The target is the Cucumis cystatin Hv-CPI6: MGRAEPIKDVNDSEVKFAAGQAVKIHNDQKHDTLVFIRVVNGLKQEVDTAKLYSLLIEATNGDGTHWGYIAKIKLWPKAPSHYDPYSHTFELISWEDPLKFWN

The starting design is a minibinder: MSIAKLILRLELDDDYYIIIEKISENTYRVLLKVSKDEDPLEAKGSNIKNAILSMIGISIIAILFGDGDDPKKLERYKEAIKILEELLEKVQ

The site combines a face of β-sheet with neighboring loops. The target's strands supply hydrophobic side chains (V40, L43, L56, I70) alongside polar and charged ones (N41, S54, K72, S94, E96), while its loops contribute R3, A4, P6 and the stretch from L99 to N103. The binder lays its first helix across the sheet, and its second helix reaches the target's F101. Every structure and binding effect here is computed, not measured.

## Mutant 1: S54A

S54A on the binder is predicted to improve binding. Position 54, in the first helix, makes a backbone hydrogen bond with the target's N41 both before and after, so the serine hydroxyl appears dispensable. Alanine favors helices and may simply sit better here. Elsewhere, the binder's I56 gains contact with the target's L99, and its Q92 hydrogen-bonds to the backbone of the target's F101. This mutant becomes the baseline.

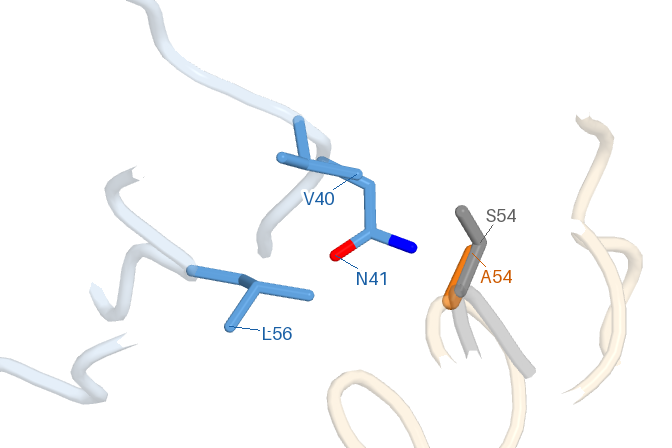
S54A, with the old side chain in gray, the new one in orange, and target residues V40, N41 and L56 in blue. Only one of the repeated predictions is pictured each time, with dashes for its possible hydrogen bonds; the text follows the consensus of the predictions, so the two can differ.

## Mutant 2: K49R+I58V+F65Y+E85L

With K49R+I58V+F65Y+E85L, predicted affinity falls sharply. In the baseline, the binder's I58 covers target residues N41 to L43, F65 lies against the target's L43, L52, S54 and K72, and K49 and E85 meet its F101. The mutant cannot be placed reliably on the target, so no single substitution can be blamed.

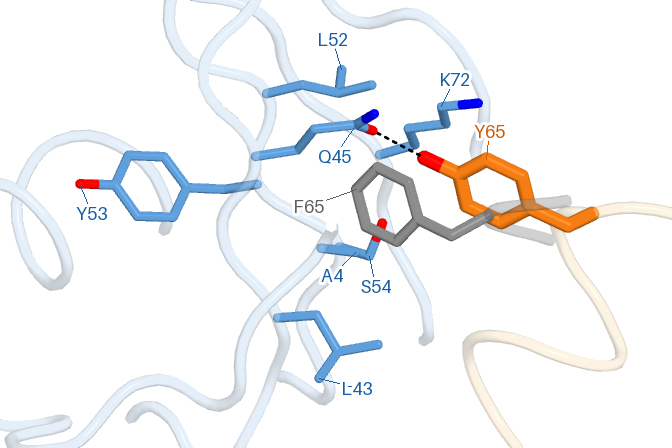
F65Y near target residues L43, L52, S54 and K72.

## Mutant 3: A54P+I56P+I61L+L88I

A54P+I56P+I61L+L88I is expected to be a much weaker binder, and its position on the target is uncertain. Proline lacks a backbone NH, so two of them probably distort the helix that carries most of the interface. The binder's I61, which rests on the target's sheet, and L88, which meets its F101, also change and may contribute.

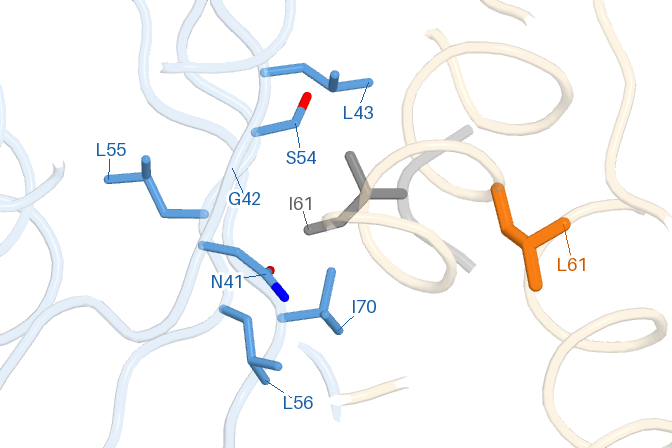
I61L beside target residues L43, S54, L55, L56 and I70.

## Mutant 4: A62V+I63V+L64K+F65D

Predicted binding is improved by A62V+I63V+L64K+F65D. The binder's L64 only leaned against the target's E96, whereas K64 forms a salt bridge with it and a hydrogen bond to S94. Replacing F65 with aspartate trades hydrophobic contacts for a salt bridge to the target's K72 and a hydrogen bond to its S54. V62 newly reaches the target's L43, while position 63 still has no lasting contact.

Matching charges to this polar part of the sheet is a plausible explanation, though the substitutions are not tested separately. Despite losing some contacts with the target's L99 and F101, this is the new baseline.

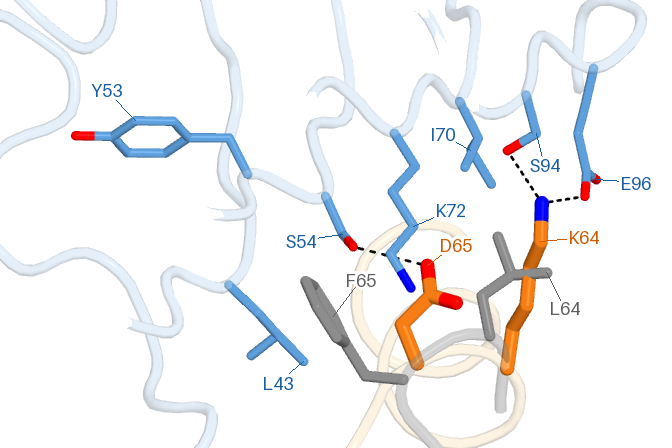
F65D and L64K with target residues S54, K72, S94 and E96.

## Mutant 5: L41H+A54G

Predicted binding is greatly reduced for L41H+A54G. The contacts do not show why: binder position 41, on a strand, still only grazes the target's P6, and G54 keeps the backbone hydrogen bond to its N41. Glycine may loosen the helix, or histidine may unsettle the binder's fold.

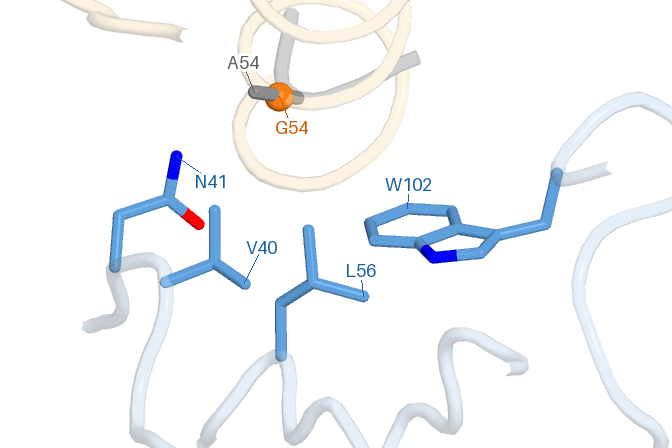
A54G near target residues V40, N41, L56 and W102.

## Mutant 6: K49H+G57Y+I61F+K64Q

K49H+G57Y+I61F+K64Q is predicted to impair binding severely, and no dependable complex emerges. The binder's G57 lies close to the target's L56, I70 and L99, and I61 already fits against the sheet, so aromatic rings at these positions may be too bulky. Glutamine at 64 also cannot form the salt bridge to the target's E96.

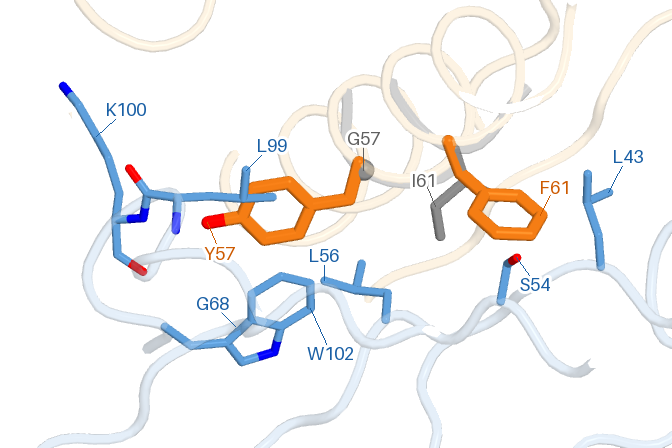
I61F and G57Y, laid onto the earlier design's pose, with target residues L43, S54, L56 and L99.

## Mutant 7: I61L+K64R+D67T+L88R

Predicted affinity drops steeply with I61L+K64R+D67T+L88R. On the binder, L61 gains the target's G42 but loses L56, and R64 keeps the salt bridge to E96 without the hydrogen bond to S94. In the following loop, D67 lay against the target's R3 and hydrogen-bonded to the backbone of A4; threonine only brushes R3. New hydrogen bonds from R88 to the backbone of the target's F101 and W102 apparently do not compensate.

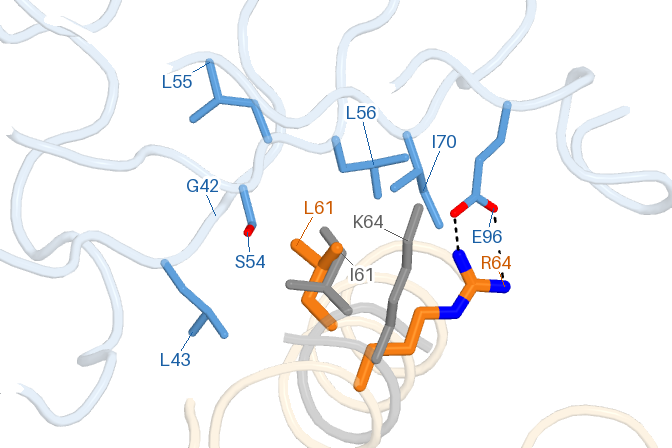
I61L and K64R with target residues G42, L43, L56, I70 and E96.

## Mutant 8: I58L+I60Y+I61V+D65A

For I58L+I60Y+I61V+D65A, predicted binding is far weaker. The binder's L58 no longer reaches the target's L43, the shorter V61 loses L55 and L56, and A65 gives up the polar bonds to S54 and K72. Y60 adds contact with the target's L99, but the thinner coverage of the sheet probably outweighs it.

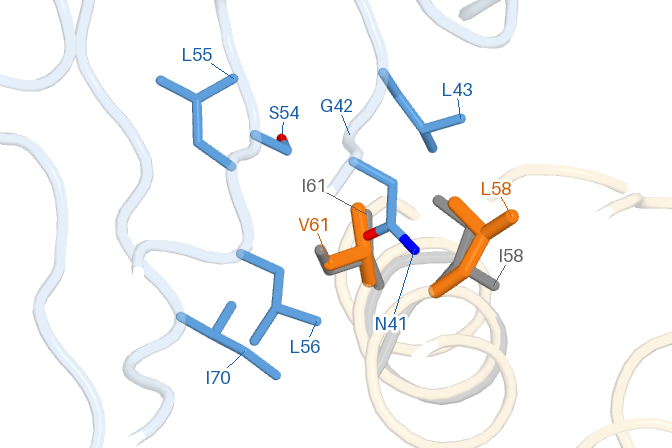
I61V and I58L over target residues N41, G42, L43, L55 and L56.

## Mutant 9: N50T

N50T leaves predicted binding essentially unchanged. The binder's N50 only skims the target's W102, and threonine makes no consistent contact, so there seems to be little to lose. The baseline stays.

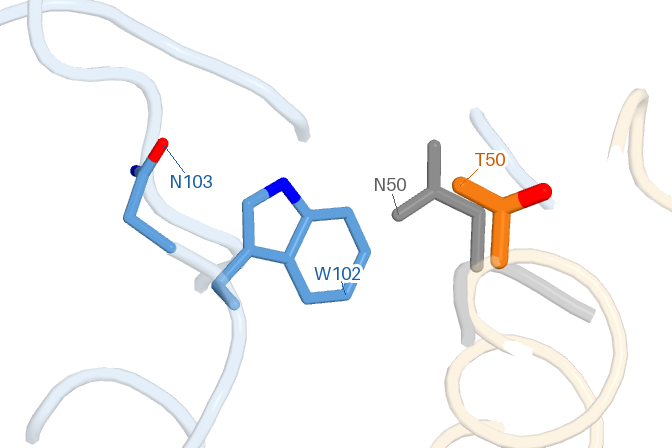
N50T near target residues W102 and N103.

## Mutant 10: I61V

With I61V alone, predicted affinity falls dramatically, and the binder no longer docks with any certainty. Its I61 sits at the center of the interface, against the target's L43, S54, L55, L56 and I70. Valine is just one carbon smaller, which suggests that this patch needs isoleucine's full reach. The same substitution could account for much of the loss in mutant 8.

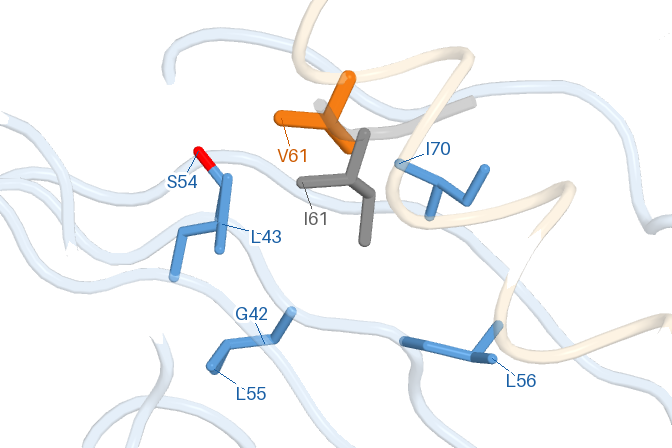
I61V among target residues L43, S54, L55, L56 and I70.

## Mutant 11: N47I+L53F+V62I+D65E

N47I+L53F+V62I+D65E is expected to be a weaker binder. Its I47 newly touches the target's W102, F53 adds F101, and I62 stays on L43. E65 preserves the salt bridge to the target's K72 but loses the hydrogen bond to S54. Aspartate's shorter length may be what lets it serve both partners, though this mutant does not isolate that effect.

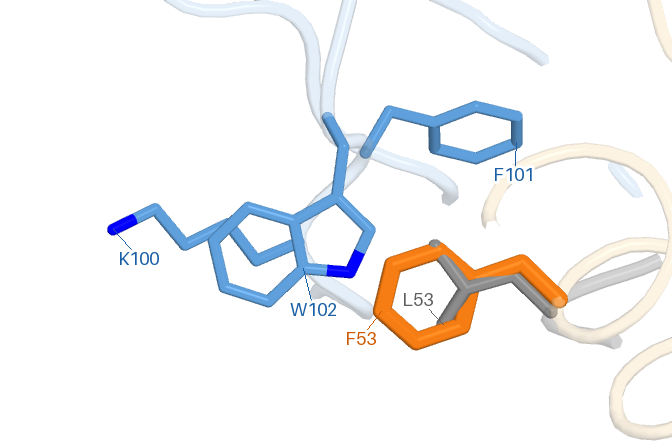
L53F beside target residues K100, F101 and W102.

## Mutant 12: K49S+L53I+A54M+G57E

Predicted binding is heavily reduced by K49S+L53I+A54M+G57E, with no trustworthy model of the complex. Methionine adds bulk where the binder meets the target's N41, and glutamate brings a charge toward its hydrophobic L56, I70 and L99. Either could disrupt the fit, and the changes at 49 and 53, near the target's F101 and W102, cannot be ruled out.

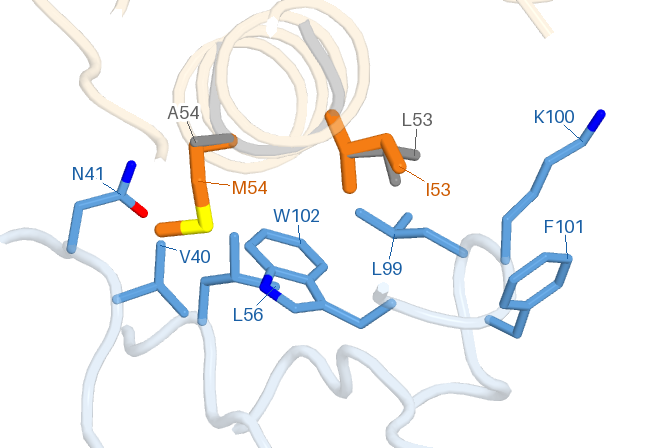
A54M and L53I, laid onto the earlier design's pose, with target residues V40, N41, F101 and W102.

## Mutant 13: L88Q

Predicted binding is about the same with L88Q. In the binder's second helix, L88 makes only glancing contact with the target's K100, while glutamine settles against W102. This peripheral position seems not to need a hydrophobic side chain. The substitution is not kept.

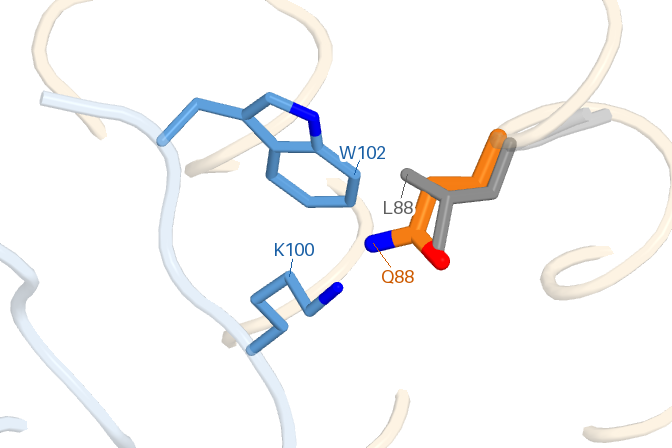
L88Q near target residues K100 and W102.

## Mutant 14: K49P+I58F

Predicted affinity rises with K49P+I58F. The binder's F58 keeps isoleucine's contacts with the target's N41 and G42 and exchanges L43 for P6. Aromatic rings pack well against proline and over the backbone that glycine leaves exposed. P49 gives up faint contacts with the target's F101 and N103, but sits near the start of the helix, where proline is often well tolerated. Either substitution could be responsible, and both enter the baseline.

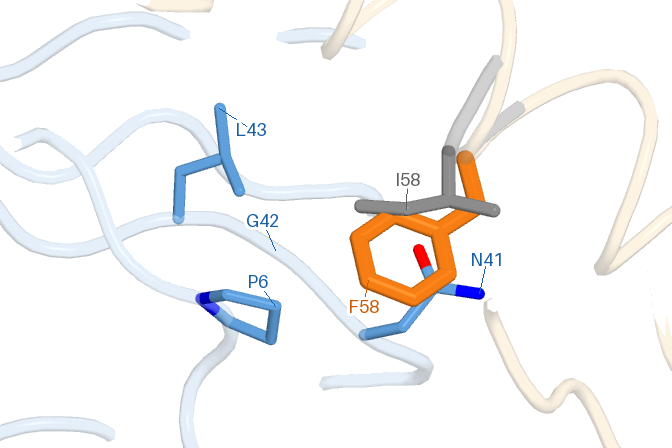
I58F with target residues P6, N41, G42 and L43.

## Mutant 15: N50H+L53I+I60K+K64R

N50H+L53I+I60K+K64R makes little difference to predicted binding. The binder's H50 adds a hydrogen bond to the backbone of the target's F101, and I53 meets L99 and F101 in place of K100 and W102. K60 still lies against the target's I70, presumably through its hydrocarbon stem. R64 keeps both the hydrogen bond to S94 and the salt bridge to E96, so arginine looks workable here despite mutant 7. The baseline is retained.

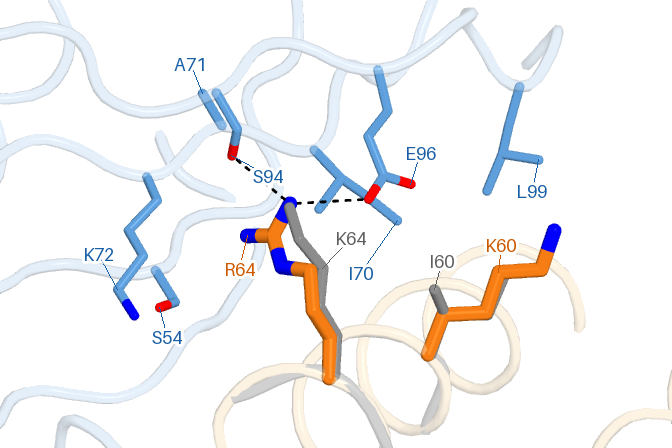
K64R and I60K with target residues I70, S94 and E96.

## Mutant 16: G57F+D67R

G57F+D67R is predicted to impair binding greatly, leaving the docking unresolved. Phenylalanine probably crowds the narrow gap over the target's L56 and I70. The binder's D67 forms a salt bridge with the target's R3 in this baseline, so arginine would also replace attraction with repulsion.

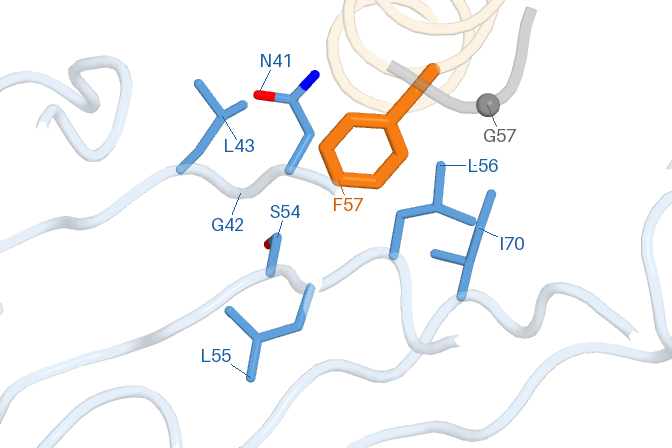
G57F facing target residues N41, L43, L56 and I70.

## Mutant 17: A43T+N50M+A54H+I60D

Predicted binding is much weaker for A43T+N50M+A54H+I60D, and the binder shifts on the target. Its H54 touches the target's V40 and W102 but loses the backbone hydrogen bond to N41, while D60 puts a negative charge near the target's E96. Positions 43 and 50 keep their contacts. Bulk and repulsion may both drive the shift, which also separates the binder's V62 and K64 from the target's L43 and S94, respectively.

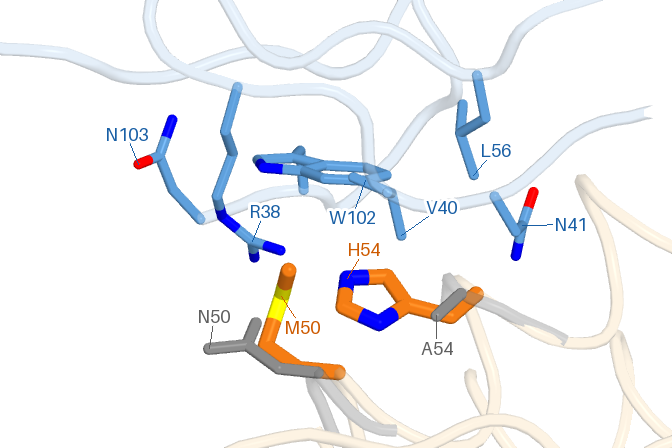
A54H and N50M near target residues V40, N41 and W102.

## Mutant 18: A54I

A54I reduces predicted binding. Like histidine, isoleucine at this binder position contacts the target's V40 and W102 at the expense of the backbone hydrogen bond to N41. A larger side chain probably holds the helix too far from the strand, and the added hydrophobic contact does not make up for it.

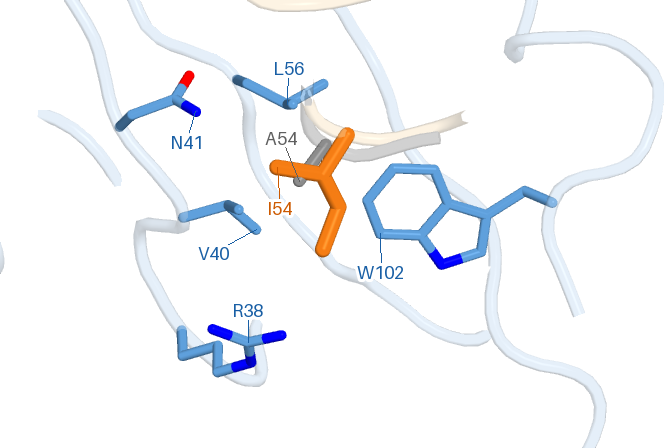
A54I beside target residues V40, N41, L56 and W102.

## What the target wants

The best design is mutant 14, which carries K49P+S54A+I58F+A62V+I63V+L64K+F65D. Its interface is modelled with confidence, and it is expected to be a much stronger binder than the starting design.

Its sequence is: MSIAKLILRLELDDDYYIIIEKISENTYRVLLKVSKDEDPLEAKGSNIPNAILAMIGFSIIVVKDGDGDDPKKLERYKEAIKILEELLEKVQ

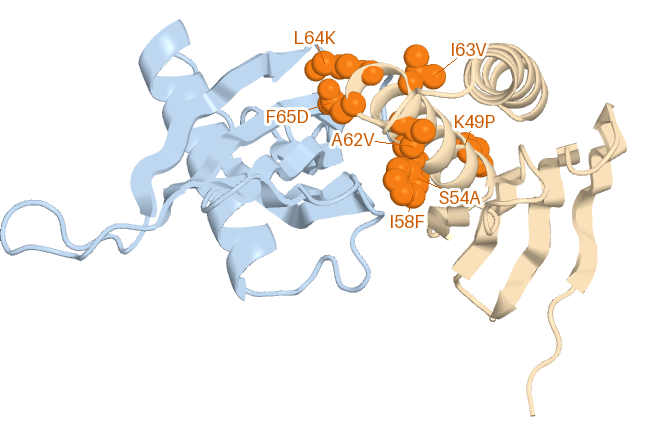
The final complex, with the target in pale blue, the binder in pale orange, and side chains that differ from the start as orange spheres.

The predictions favor a helix lying close against the target's sheet. Single substitutions give the clearest evidence: binder position 61 prefers isoleucine to valine on the patch around the target's L43, L56 and I70, and position 54 prefers alanine, which is small, suits a helix and preserves the backbone hydrogen bond to the target's N41. Combined substitutions support glycine at 57, phenylalanine at 58 over the target's P6 and G42, and valine at 62 against its L43.

Around this core, the predictions favor complementary charges: lysine or arginine at binder position 64 for the target's E96 and S94, aspartate at 65 for its K72 and S54, and aspartate at 67 for its R3. Binder positions 50 and 88, at the rim, are more forgiving.

The changes to avoid are shortening I61 and adding bulk at 54, and probably also filling position 57, placing proline in mid-helix, or setting like charges beside the target's R3 or E96.